Nanobody variants against a YdhG-like protein

The target is a YdhG-like domain-containing protein from Pseudomonadota. The site is a helical surface near its N terminus, with a mix of hydrophobic, polar and charged side chains.

Target sequence: MRKTEDAVLALLEDIGSTHGHLLQVVQRVRQVVEECCGTVAESVKYGGILFSRVAPFCGVYAYTGHVSVEFGQGYLFDDPHGVLEGSGKFRRHIKLLTLADVQDKQLADYVRQALKH

Starting nanobody: ELQLVESGGGLVQAGGSLTVSCAASGFYLKMFYMGWSRQAPGKERELVAGISLHGSTTYADTVKGRFTISRDNAKNTLYLQMNSLKPEDTAMYYCARSFLQPTSLSGFRYWGQGTQVTVSG

All structures and binding outcomes here come from computation rather than experiment. Numbering is sequential along each chain, not an antibody scheme. Each trial mutates the working design, meaning the best binder so far, and is compared with it.

Trial 1 combines F to E at position 32 with F to N at position 99. Put simply, the pair is predicted to make this binder stick much less tightly. In CDR3, F99 lay against target Q27, R30, Q31 and E34, while F32 in CDR1 only grazed target R30. The variant has no reliable pose. Losing the F99 ring is a plausible cause, but the two mutations are not separated.

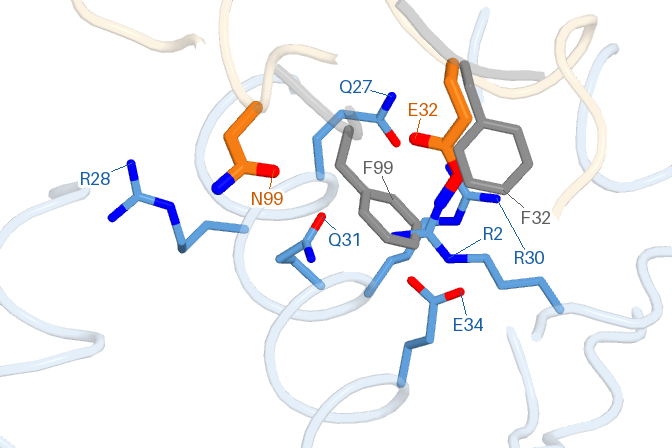
F to N at 99 and F to E at 32, with old side chains gray, new ones orange, and target residues including Q27, R30 and E34 blue. Only one of the repeated predictions is pictured each time, with dashes for its possible hydrogen bonds; the text follows the consensus of the predictions, so the two can differ.

In trial 2 it is Y to A at position 28 that is tested, and predicted binding worsens. This CDR1 tyrosine only brushed target R2, E5, D6 and L9, yet with alanine the binder cannot be placed confidently. Even light coverage may matter here.

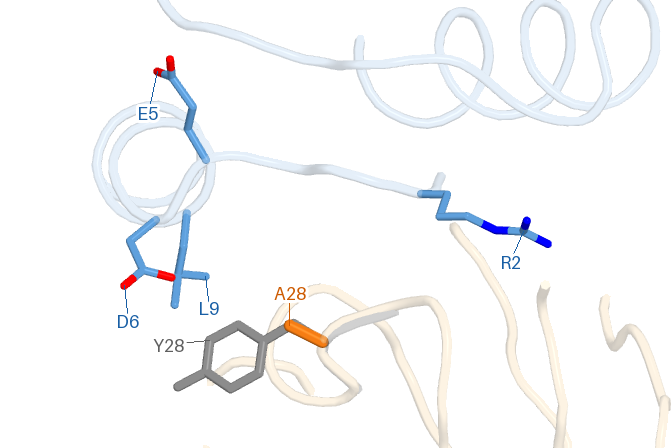
Y to A at 28, beside target R2, E5, D6 and L9.

Looking at trial 3, L to W at position 53 with R to N at position 97, the computed verdict is strongly unfavorable. Binder L53, in CDR2, lightly touched target Q27, and binder R97 formed a salt bridge with target E34. No dependable pose remains, which could reflect added bulk, lost charge or both.

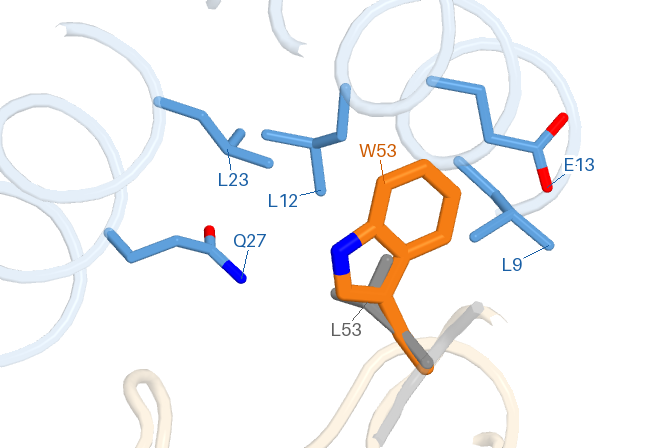
L to W at 53, overlaid on the earlier pose, near target L9, L12, E13 and Q27.

Trial 4 pairs F to Y at position 99 with L to G at position 100. Simply put, the modelled grip is far weaker. Binder L100 rested on the target's Q24, Q27, R28 and L99, beside the patch under binder F99. Glycine removes that side chain and may loosen the loop, though its share is unknown and the new pose is uncertain.

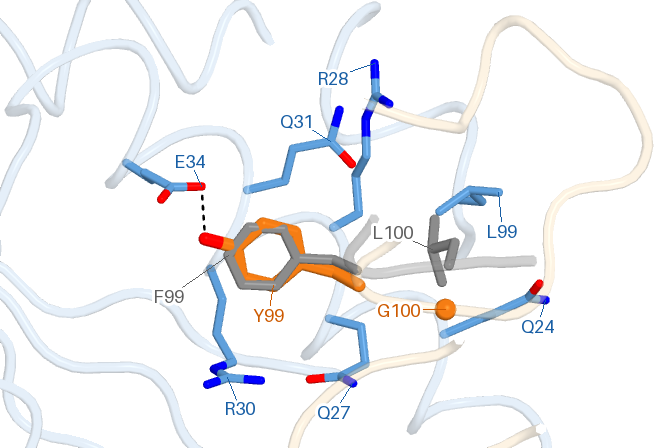
F to Y at 99 and L to G at 100, near target Q24, Q27, R28 and Q31.

In trial 5 it is F to Y at position 99 alone, and predicted binding worsens. Tyrosine adds just a hydroxyl, yet no convincing pose results. Perhaps the space among target Q27, R30, Q31 and E34 cannot accommodate a polar tip on the ring.

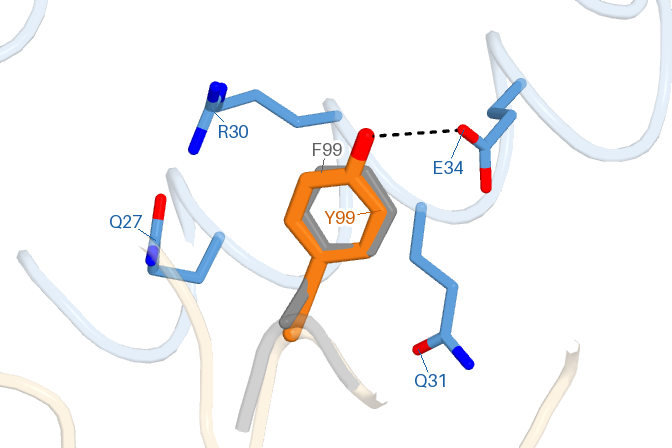
F to Y at 99, among target Q27, R30, Q31 and E34.

Looking at trial 6, H to R at position 54, the predicted verdict is favorable. Histidine hardly reached target E13 and L23, whereas arginine lies against target G16 and hydrogen bonds to S17, probably thanks to its longer reach. Binder R109 loses its packing against target E35. R54 enters the working design.

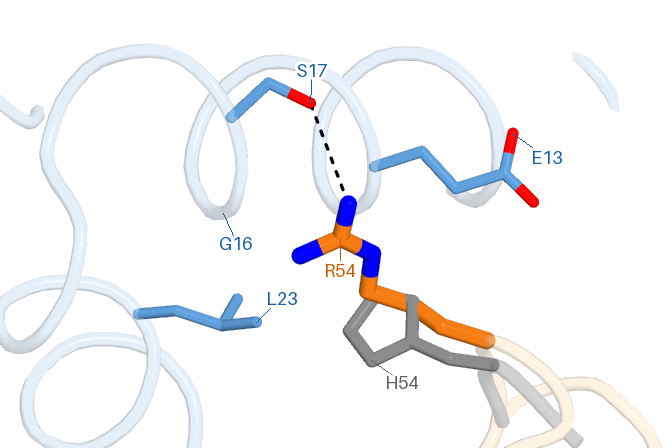
H to R at 54, with target E13, G16, S17 and L23.

Trial 7 makes Y to W at position 28 and R to S at position 54. Put simply, the binder is expected to stick about as before. Binder Y28 sat against target M1 and E5, while tryptophan only skims R2 and E5. Serine gives up the contacts with target G16 and S17. These losses don't explain the even result, and the working design stays unchanged.

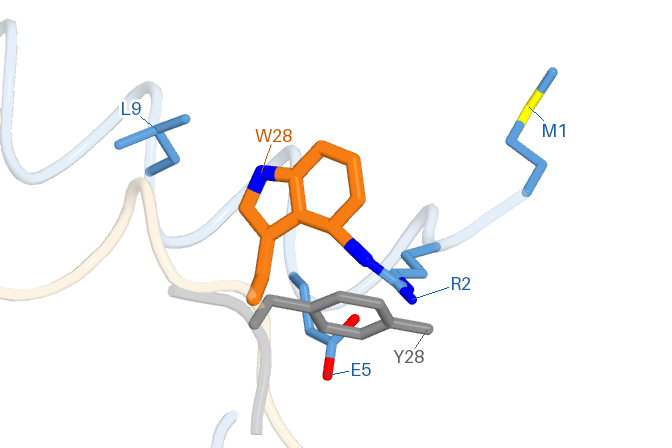
Y to W at 28, beside target M1, R2, E5 and L9.

In trial 8 it is R to H at position 97, and computed binding worsens sharply, with no trustworthy pose. Histidine is shorter and mostly uncharged, so it probably cannot replace arginine's salt bridge to target E34.

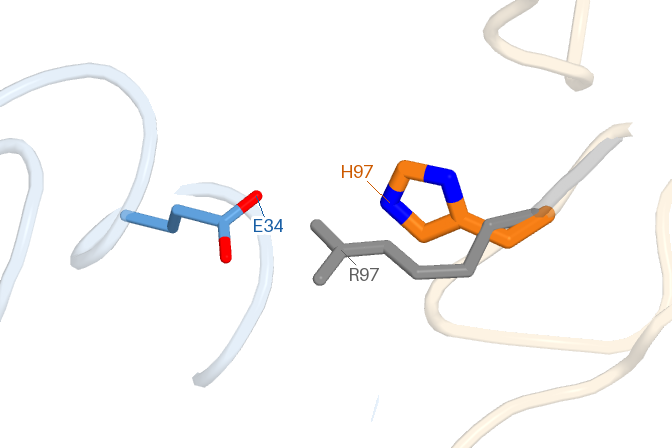
R to H at 97, overlaid on the earlier pose, with target E34.

Looking at trial 9, L to V at position 100, the modelled verdict is favorable. Valine touches the same target residues as leucine: Q24, Q27 and R28. Elsewhere, binder L53 gains contact with target E13, and binder Y28 leaves target M1. The smaller, branched side chain may let the nanobody settle differently. V100 is carried forward.

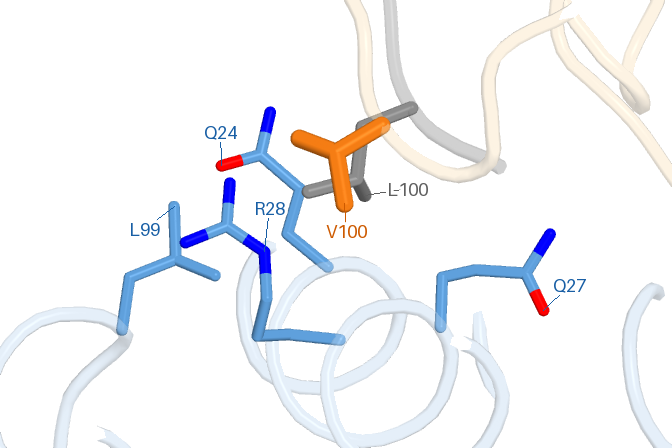
L to V at 100, against target Q24, Q27, R28 and L99.

Trial 10 combines R to L at position 54 with R to P at position 97. In short, the binder is predicted to hold far less tightly, and its placement becomes uncertain. Binder R54 had engaged target G16, S17 and L23, and binder R97 had paired with target E34. Neither replacement can make those polar side-chain interactions, and proline may also distort the base of CDR3.

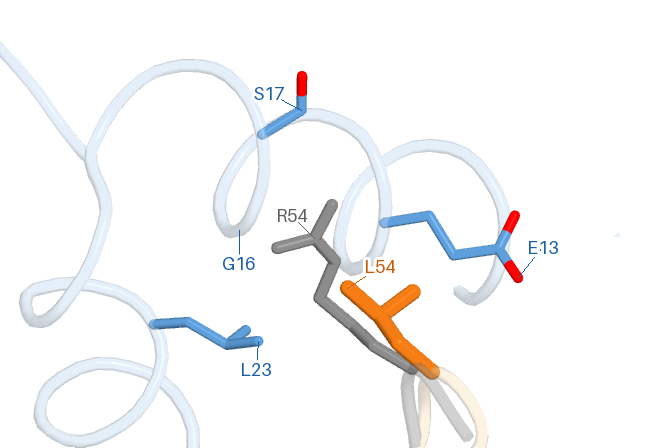
R to L at 54, overlaid on the earlier pose, near target G16, S17 and L23.

In trial 11 it is M to Q at position 31 with L to E at position 53, and predicted binding falls steeply. Binder M31 covered target V8 and L9, while binder L53 covered target L9, L12 and E13. The variant finds no reliable pose. Polar replacements probably suit this greasy patch poorly, and glutamate may repel target E13.

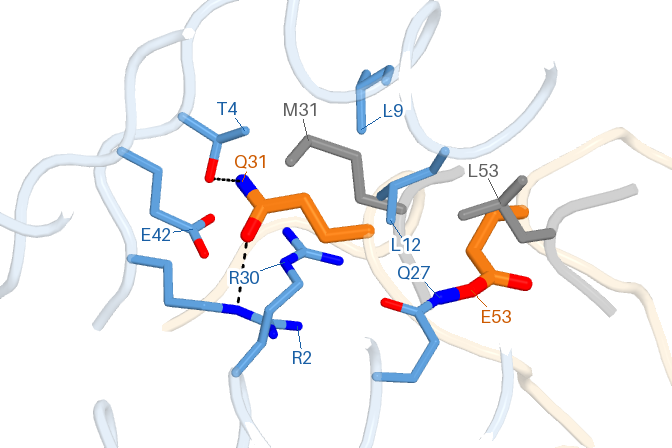
M to Q at 31 and L to E at 53, with target L9, L12, Q27 and R30.

Looking at trial 12, Y to A at position 28 on the current working design, the computed verdict is strongly unfavorable. Here tyrosine leaned on target R2, E5 and L9, and alanine scarcely reaches E5. Binder K30 switches its salt bridge from target E13 to D6, while binder L53 and R54 lose target E13 and L23 respectively, suggesting a shift that spreads to CDR2.

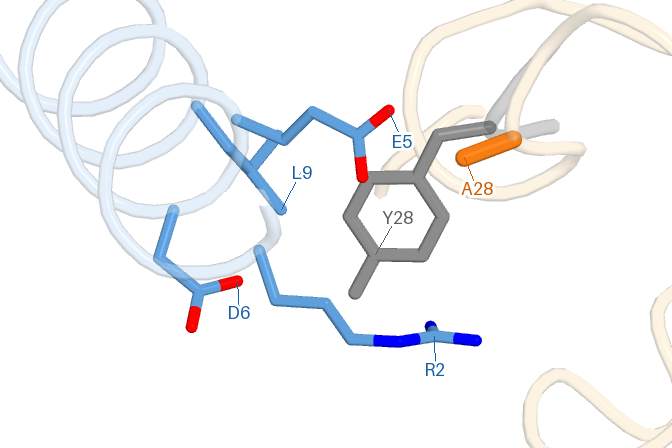
Y to A at 28, near target R2, E5, D6 and L9.

Trial 13 is L to V at position 53. Put simply, it makes the modelled binder stick much less tightly, with no clear pose. Leucine spanned target L9, L12 and E13. Valine is also hydrophobic, but may be too short to reach them.

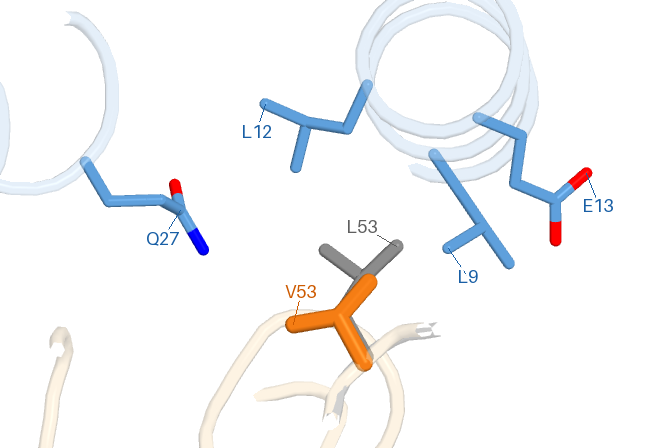
L to V at 53, facing target L9, L12, E13 and Q27.

In trial 14 it is Y to V at position 28 with G to D at position 107, and predicted binding improves greatly. Valine keeps contact with target E5 but gives up R2 and L9. Where glycine had no lasting contact, binder D107 forms a salt bridge with target R28. Binder Q101 gains a backbone hydrogen bond to target Q24, though binder M31, R54 and V100 shed some contact. The new charge pair is an appealing explanation, but neither mutation is tested alone. Both join the working design.

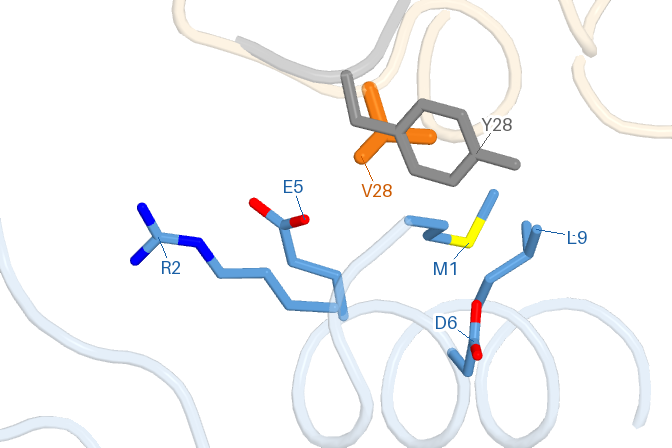
Y to V at 28, beside target R2, E5 and L9.

Looking at trial 15, V to S at position 28, the predicted verdict is unfavorable. Serine trades packing against target E5 for a hydrogen bond to it. Binder K30 again swaps target E13 for D6, and binder M31 loses its contact with target L12 and its backbone hydrogen bond to Q27. Nonpolar bulk seems to position CDR1 better.

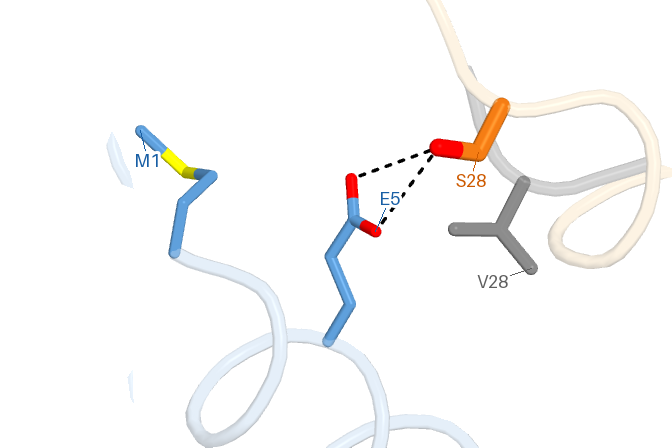
V to S at 28, with target M1 and E5.

Trial 16 is L to F at position 53. Simply put, the binder is expected to stick less tightly. The ring keeps leucine's contacts with target L12 and E13 and adds L9 and L23, while binder R54 gains a hydrogen bond to target S17. These gains don't explain the decline.

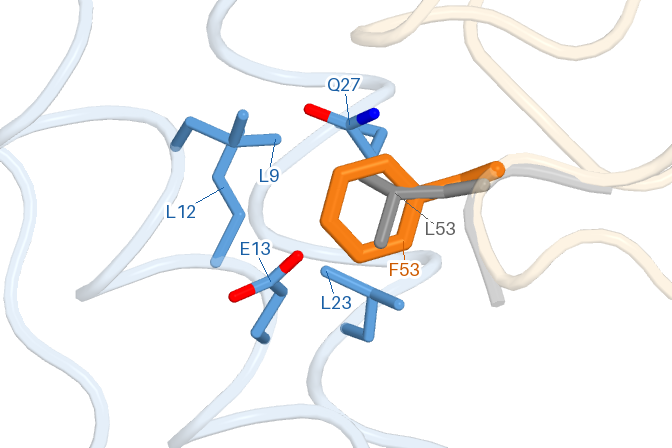
L to F at 53, among target L9, L12, E13 and L23.

In trial 17 it is R to D at position 109, and computed binding worsens greatly, leaving no credible pose. This CDR3 arginine formed a salt bridge with target E35, so reversing its charge likely turns attraction into repulsion.

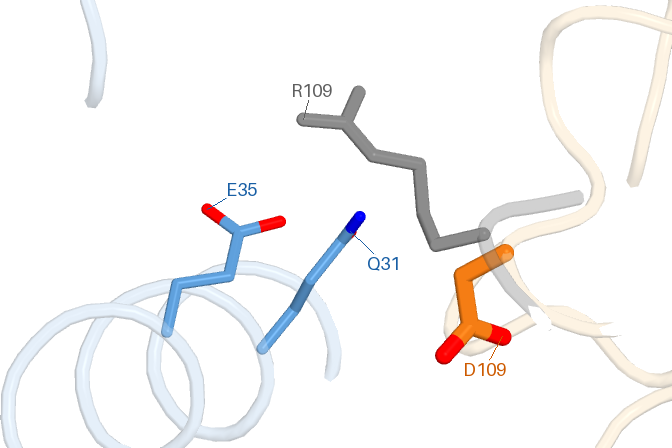
R to D at 109, near target Q31 and E35.

Looking at trial 18, R to K at position 54, the modelled verdict is unfavorable. Arginine lay along target G16 and S17 and hydrogen bonded to the G16 backbone, while lysine merely grazes S17. Charge is preserved, so arginine's shape and hydrogen bonding probably make the difference.

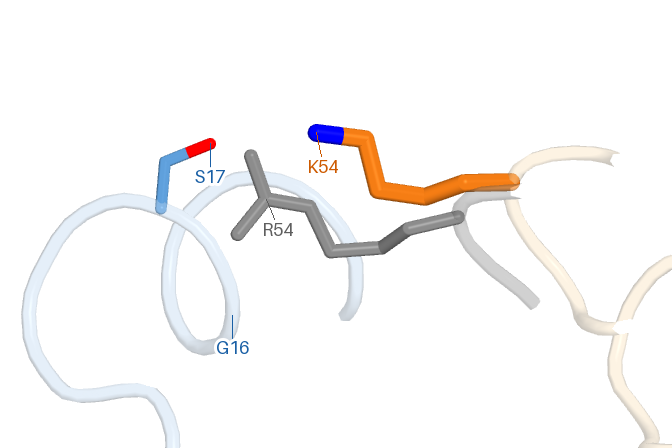
R to K at 54, beside target G16 and S17.

The best design overall comes from trial 14. It carries V28, R54, V100 and D107, has a confidently modelled interface, and is predicted to bind far better than the start.

Final sequence: ELQLVESGGGLVQAGGSLTVSCAASGFVLKMFYMGWSRQAPGKERELVAGISLRGSTTYADTVKGRFTISRDNAKNTLYLQMNSLKPEDTAMYYCARSFVQPTSLSDFRYWGQGTQVTVSG

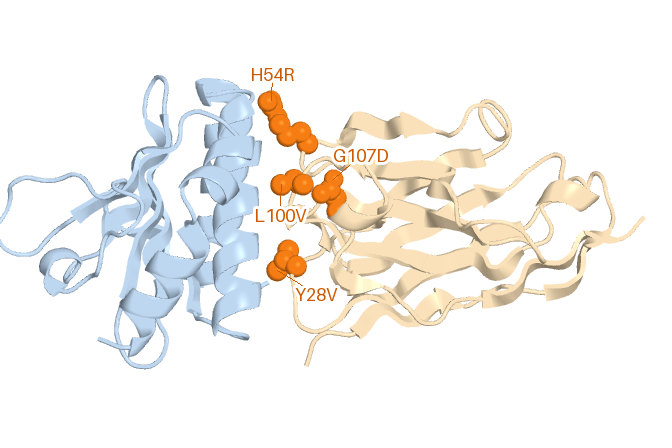
The final complex, with the target pale blue, the binder pale orange and side chains that differ from the start as orange spheres.

For this target, the predictions favor a CDR3 with complementary charges: binder R97 opposite target E34, binder R109 opposite target E35 and, less certainly, binder D107 opposite target R28. Around target Q27, they prefer phenylalanine to tyrosine at binder position 99, and valine to leucine at 100.

Over target V8, L9 and L12, they favor hydrophobic binder residues, with methionine at 31 (never varied alone) and leucine at 53, where both valine and phenylalanine fare worse. Binder position 28 appears to need nonpolar bulk against target E5. At binder position 54, arginine beats histidine and lysine, although serine is tolerated alongside W28.

The changes to avoid in the binder, by these predictions, are removing or reversing the charges at 97 and 109, shrinking 28 to alanine or serine, resizing 53, and placing polar side chains over the target's hydrophobic patch.